Side-chain replacements in a nanobody against ribosomal protein bL21

The target is large ribosomal subunit protein bL21 from Acidobacteriota, possibly a single domain of it.

Target sequence: MTDYAIVQHGGKQYRVSPGDELNVERTERDLKAGDPLTFDHVMLISQGDDLRVGMPVVEGALVKTQVVNAHRGEKIIVFKKKRRKGYKRTQGHRQDYYRVRVESIEA

Starting nanobody, numbered sequentially along the chain: EVQLVESGGGLVQPGGSLTLSCAASGFSVSNAVMAWYRQAPGKKRELVAGIHPSGRTKYADSVKGRFTISRDNAKNSVYLQMNSLRAEDTAVYYCAAFDLSGSPSLISLYWGQGTLVTVSS

Backbone model:
Amino acid sequence: MTDYAIVQHGGKQYRVSPGDELNVERTERDLKAGDPLTFDHVMLISQGDDLRVGMPVVEGALVKTQVVNAHRGEKIIVFKKKRRKGYKRTQGHRQDYYRVRVESIEA
Amino acid sequence: EVQLVESGGGLVQPGGSLTLSCAASGFSVSNAVMAWYRQAPGKKRELVAGIHPSGRTKYADSVKGRFTISRDNAKNSVYLQMNSLRAEDTAVYYCAAFDLSGSPSLISLYWGQGTLVTVSS
């Protein structure tokens, strides 16, 4: 059974496990590859047989990550079909993010 | 559209029992961490009980041995059995869901509107 946490970062909630890589919204500035990024708003932890659910946070819990890169994000594809001329068009929407690797869930 | 609808609240004497229900629509409770929270006047919202898709449960220390959370996947509902009620249990009780069925890394959190439990002589 894989340990995981649910964290709130920016306006979103993420499910994270040690070893995961994921894109998170930039709420910090000037981070670069190798820099630490810590999630300190941990809403839920599932570890082994232990389940901890916060209100809204699990007190004393942290999720430590390391920034992998700080690129302008992949396009978030917003589907839009323009029917008047019989063609289909996909609109791209870019978000700034950090790509992070999850190192540990510390409670 | 996601909805969580709580029911079963009411007035009860100390030592009495109530069962709260939370009917979910728009997602499956079998794929969510379901939880009950409560908020008394002038206090912060606090966890009462939670149940993981695996069946693992968590209770606040103040309710252990008196309250039981359960889930019925066929009815897409979650219940809170409250026994040996005390005046301190008076609060609005909220159902919440951490829906794990969406994106692998991005989850949704839903709240119900609450149901009032009053424990009074």

All structures and binding effects described here are computed predictions, not measurements.

The H52T/L106T variant is predicted to bind far less tightly than the starting design, which remains the baseline. In that design, His52 in CDR2 hydrogen-bonds to target Tyr4 and rests against target Leu51, while Leu106 in CDR3 lies against target Lys12 and Tyr14. Threonine may be too short to fill either role, but the variant yields no reliable model of the complex, and the two effects cannot be separated.

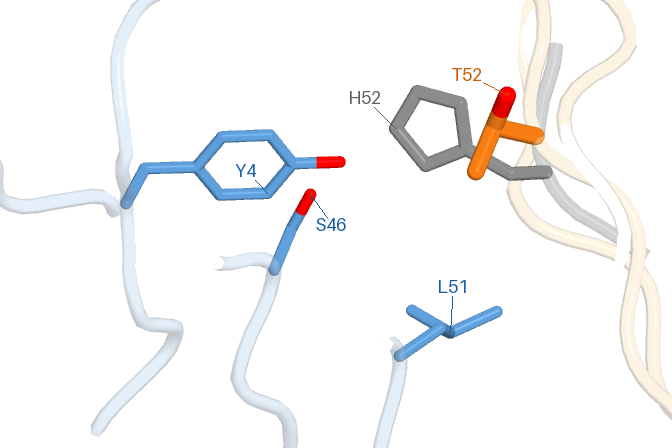
H52T beside target Tyr4, Ser46 and Leu51, with the old side chain in gray, the new one in orange and target residues in blue. In every panel, a dashed line is a polar contact in that particular model; only those that persist from model to model count as bonds in the text.

For the H52G/L100F variant, predicted binding is much worse. Glycine removes the ring that bonds to target Tyr4. Phenylalanine adds bulk where binder Leu100 only grazes target Tyr4, Ile6 and Arg15. The binder again cannot be placed with confidence. Both variants so far lack His52, which suggests that it matters, although neither isolates it.

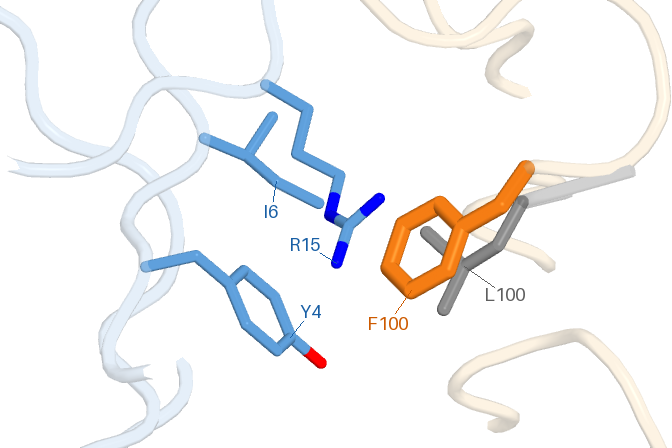
L100F with target Tyr4, Ile6 and Arg15.

When S54Y and S105Q are introduced, the computed affinity is essentially unchanged, and the baseline stands. Binder Tyr54 leans on target Met1, which serine hardly reaches. Binder Gln105 keeps the backbone pairing with target Arg15, but exchanges contact with target Leu22 for a hydrogen bond to the backbone of target Glu21. These changes may be minor or may offset one another.

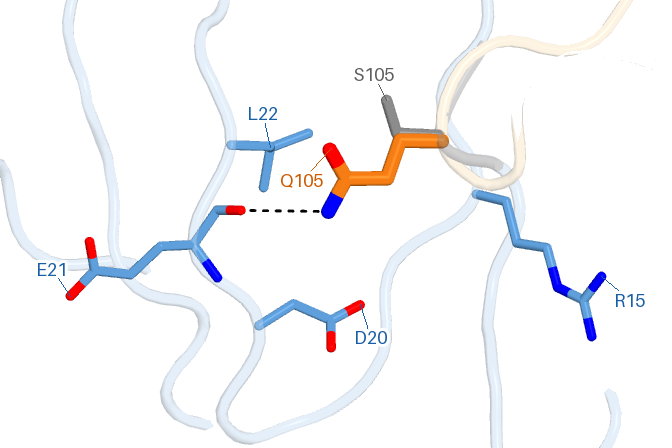
S105Q with target Arg15, Asp20, Glu21 and Leu22.

With R56K and S105N applied, binding is predicted to be enhanced, and this variant becomes the baseline. Like arginine, binder Lys56 hydrogen-bonds to target Ser46 and the Gly48 backbone and touches Asp49. It also bonds to the target's Asp50 backbone and lies against Asp50 and Leu51, so its compact charged tip appears to suit this acidic turn. Binder Asn105 retains serine's contacts and adds hydrogen bonds to target Asp20 and the Arg15 backbone, as an amide that both donates and accepts can do. Either replacement could account for the gain.

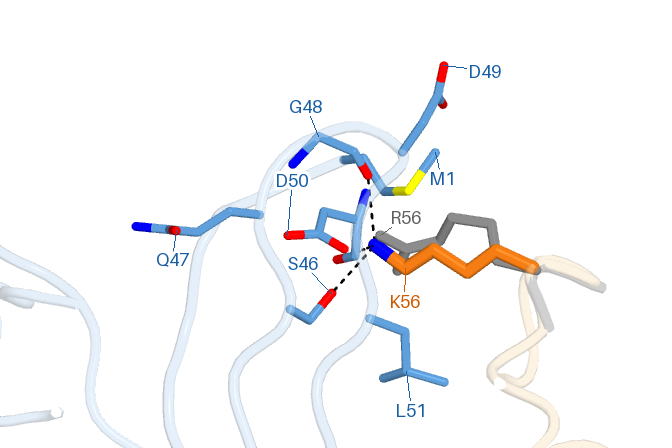
R56K with target Met1 and the segment from Ser46 to Leu51.

The complex with the G50K/K56I/K58L/L106V variant is expected to be far weaker than the baseline, and its geometry is uncertain. Isoleucine cannot make the side-chain hydrogen bonds of binder Lys56, and lysine may crowd the spot where binder Gly50 skims target Leu51. The other replacements alter side chains that meet target Leu51, Lys12 and Tyr14. No single cause can be assigned, and none of the four is kept.

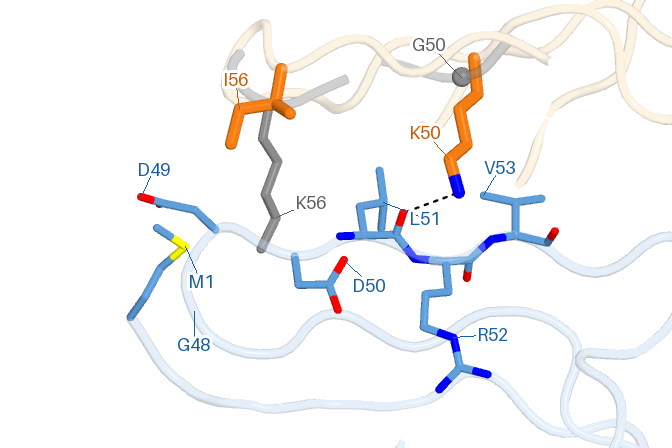
K56I and G50K with target Met1 and the segment from Gly48 to Val53.

The F98Y/L106F/I107F/L109F variant is predicted to bind much less tightly and is set aside. In the baseline, Phe98 occupies a hydrophobic patch formed by target Ile6, Met43, Leu44 and Val53, and Ile107 sits against target Ile6 and Gln13. A hydroxyl in that patch and three new rings in CDR3 could overfill the site, though no dependable structure is available to show it.

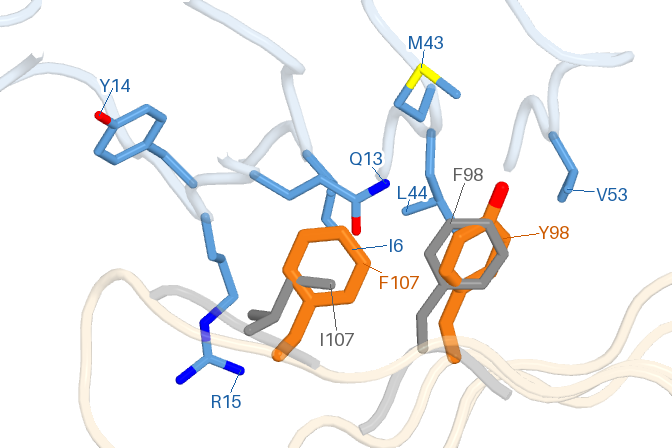
F98Y and I107F with target Ile6, Gln13 to Arg15, Met43, Leu44 and Val53.

For the I51L/K56L/F98D/I107K variant, modelled binding is far worse, with no trustworthy placement of the binder, so the baseline holds. Binder Ile51 has no persistent target contact, but leucine at 56 gives up the lysine's polar tip. Asp98 and Lys107 put charges where hydrophobic binder side chains cover target Ile6, and burying such charges is usually costly.

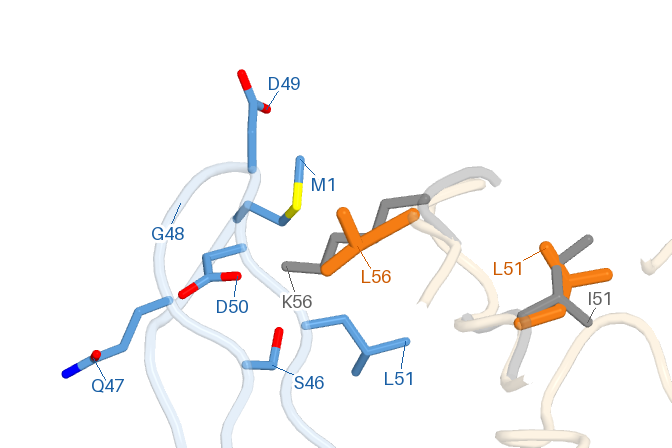
K56L and I51L, overlaid on the baseline's pose, with target Met1 and Ser46 to Leu51.

When K58D and P104G are introduced, the predicted complex is tighter, and both replacements enter the baseline. Binder Lys58 touches only target Leu51, whereas Asp58 also meets target Arg52 and hydrogen-bonds to the Val53 backbone. A negative charge plausibly suits the neighbourhood of that arginine better than a positive one. Binder Gly104 loses the backbone hydrogen bond that proline makes to target Arg15. The contacts therefore point to Asp58, although added loop flexibility could contribute.

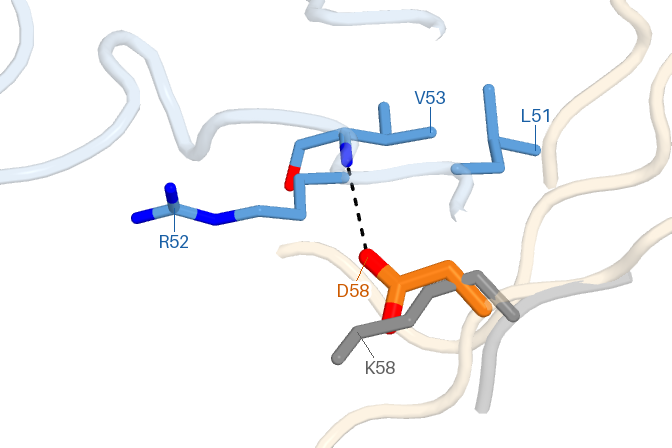
K58D with target Leu51, Arg52 and Val53.

With P53I and I107V applied, predicted binding stays about level, and neither is adopted. Binder position 53 makes no lasting target contact with either side chain. Val107 preserves isoleucine's backbone pairing with target Gln13 and its contacts with Ile6, Gln13 and Arg15, and adds target Tyr14. Elsewhere, binder Asp58 loses touch with target Arg52. The smaller beta-branched residue appears to be tolerated at 107.

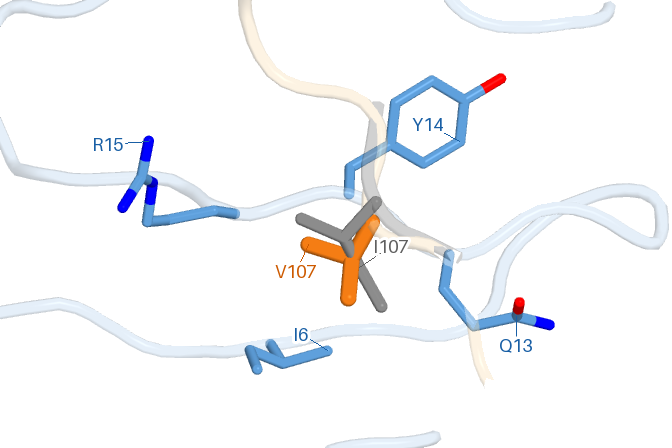
I107V with target Ile6, Gln13, Tyr14 and Arg15.

The complex with the D58N/N105G variant is computed to be weaker than the baseline, which is retained. Binder Asn58 still bonds to the backbone of target Val53 but no longer meets Arg52, consistent with the loss of charge attraction. Binder Gly105 keeps only the backbone pairing with target Arg15, giving up the side-chain hydrogen bonds and the contact with target Leu22. Both losses may count.

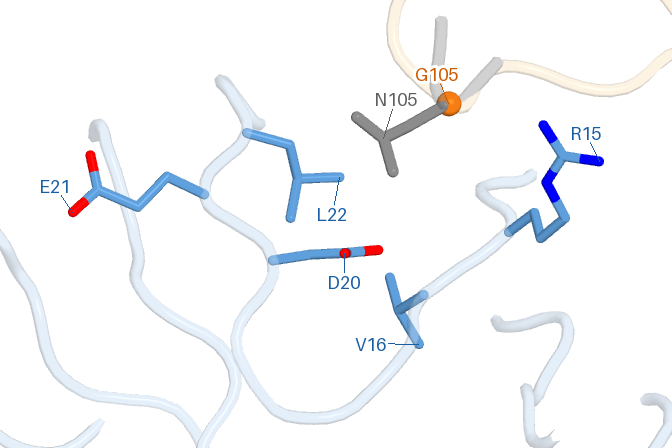
N105G with target Arg15, Val16 and Asp20 to Leu22.

The L106F/I107L variant is predicted to bind far less tightly and is not carried forward. Binder Phe106 touches target Lys12 but loses Tyr14. Binder Leu107 lies against target Ile6, Gln13 and Tyr14, but loses Arg15 and the backbone pairing with Gln13. A new hydrogen bond from the backbone of binder Leu100 to target Arg15 does not compensate. Leucine lacks the beta branch that favors an extended chain, which may explain the lost pairing.

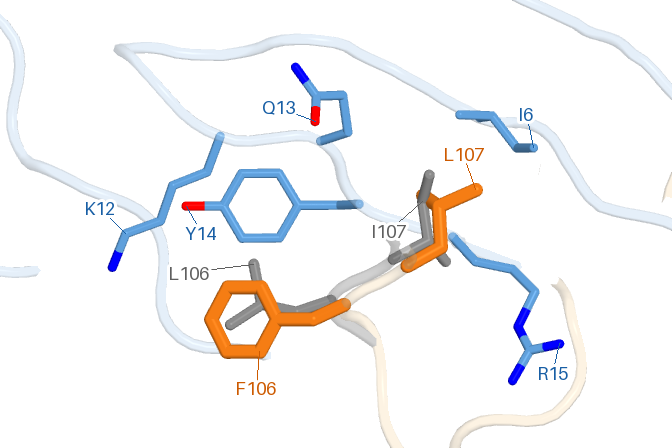
I107L and L106F with target Ile6 and Lys12 to Arg15.

For the D58K/L106G variant, expected binding is much worse, leaving the baseline in place. Lysine at binder position 58 only brushes target Leu51, without aspartate's links to Arg52 and Val53, and binder Lys56 no longer rests on target Asp50. Gly106 has no side chain to cover target Lys12 and Tyr14. Weakening CDR2 and CDR3 together probably explains the size of the drop.

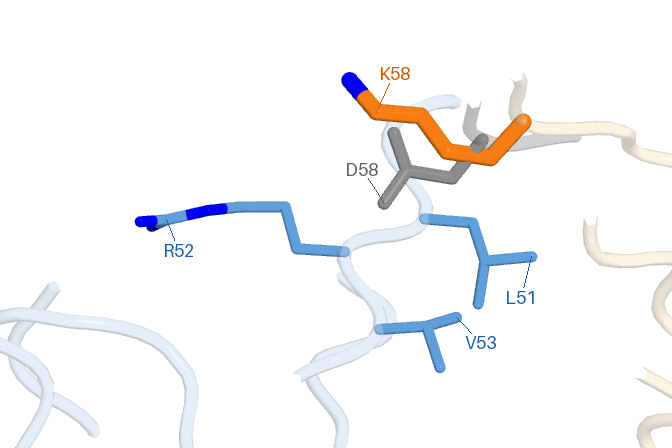
D58K with target Leu51, Arg52 and Val53.

When M34L and I107V are introduced, the modelled complex is about as tight as before, and the baseline is unchanged. Binder residue 34 in CDR1 has no stable target contact in either form. Val107 again keeps the backbone pairing and adds target Tyr14, while binder Leu100 settles against target Tyr4. These extra contacts bring no evident benefit.

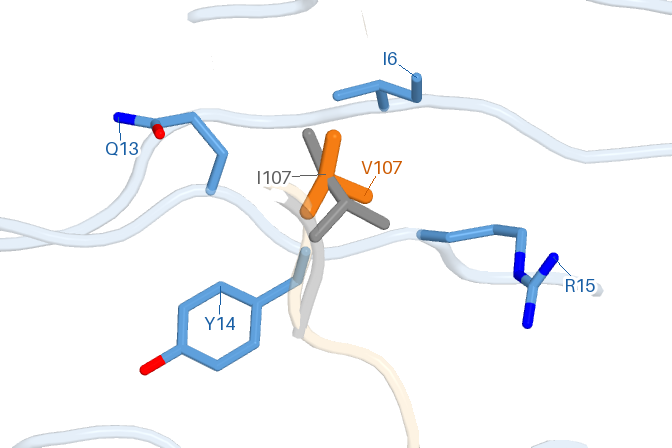
I107V with target Ile6 and Gln13 to Arg15.

With G50K and I107L applied, predicted binding is sharply reduced, and the variant is dropped. No reliable complex emerges. Binder Gly50 lies close to target Leu51 and Val53, where a long charged side chain may not fit, and Leu107 may again disturb the pairing with target Gln13. Each replacement also occurs in an earlier variant that fares poorly, but never alone.

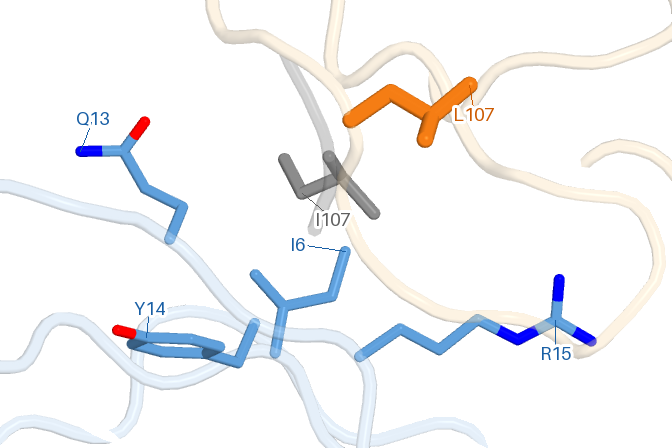
I107L, overlaid on the baseline's pose, with target Ile6 and Gln13 to Arg15.

The complex with the I51L/T57I/L106I/I107E variant is predicted to be far weaker, so the baseline stays. Binder residues 51 and 57 remain in only marginal contact with the target's Leu51, and Ile106 still covers target Lys12 and Tyr14. Glu107 keeps the backbone pairing and its contact with target Arg15, but no longer nestles against Ile6 and Gln13. Binder Lys56 and Asp58 also lose target Leu51 and Arg52, respectively. A charge at the hydrophobic 107 site is the likeliest cause, though it is not isolated.

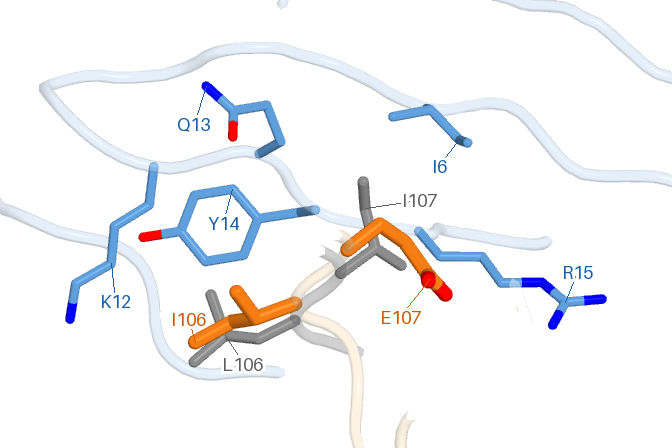
I107E and L106I with target Ile6 and Lys12 to Arg15.

The V29I/G55L/S103P/I107V variant is predicted to bind more tightly and becomes the baseline. Binder positions 29, 55 and 103 have no sustained target contact before or after. Val107 adds target Tyr14, and binder Leu100 gains target Tyr4, but both also happen in M34L/I107V without benefit. The contacts thus do not explain the gain. An indirect effect, such as proline stiffening CDR3, is possible.

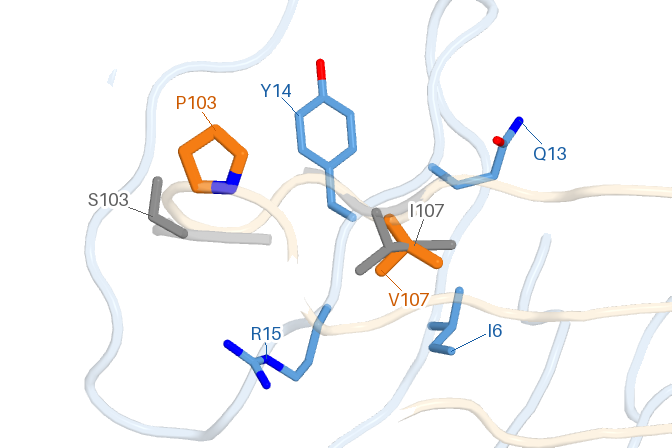
I107V and S103P with target Ile6 and Gln13 to Arg15.

This last variant is the best design overall, carrying V29I, G55L, R56K, K58D, S103P, P104G, S105N and I107V. Its interface is modelled with confidence, and its predicted binding is far better than that of the starting nanobody.

Final sequence: EVQLVESGGGLVQPGGSLTLSCAASGFSISNAVMAWYRQAPGKKRELVAGIHPSLKTDYADSVKGRFTISRDNAKNSVYLQMNSLRAEDTAVYYCAAFDLSGPGNLVSLYWGQGTLVTVSS

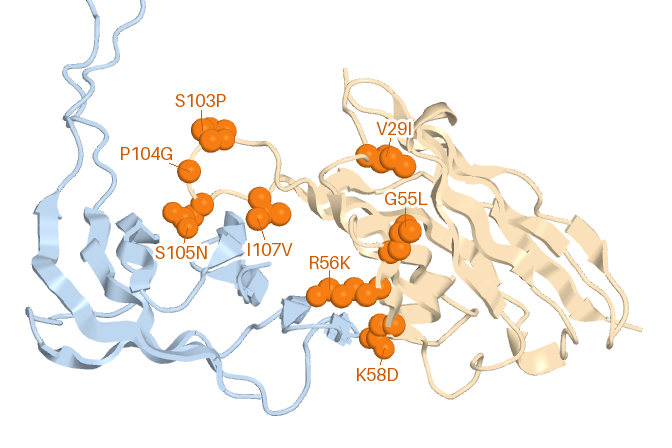
The final complex, with the target in pale blue, the binder in pale orange and side chains that differ from the start as orange spheres.

The predictions favor a binder that holds the target's strand from Lys12 to Arg15 with CDR3, and its segment from Ser46 to Val53 with CDR2. In CDR3, they favor asparagine at 105 to bond with target Arg15 and Asp20, leucine at 106 over target Lys12 and Tyr14, and valine or isoleucine at 107 to cover target Ile6 and pair with Gln13. In CDR2, they favor histidine at 52 for target Tyr4, lysine at 56 for the acidic turn and aspartate at 58 beside target Arg52. Binder Phe98, Leu100, Val33 and Leu47 supply hydrophobic cover, and binder Tyr37 bonds to the backbone of target Gly54.

Because every variant combines replacements, the preference at any one position is an inference. On that basis, the changes to avoid are removing His52, placing lysine at 50, making 56 hydrophobic, removing the negative charge at 58, putting charges at 98 or 107, and substituting leucine at 107. Every variant that replaces Leu106 or adds aromatic bulk to CDR3 is also predicted to bind far more weakly.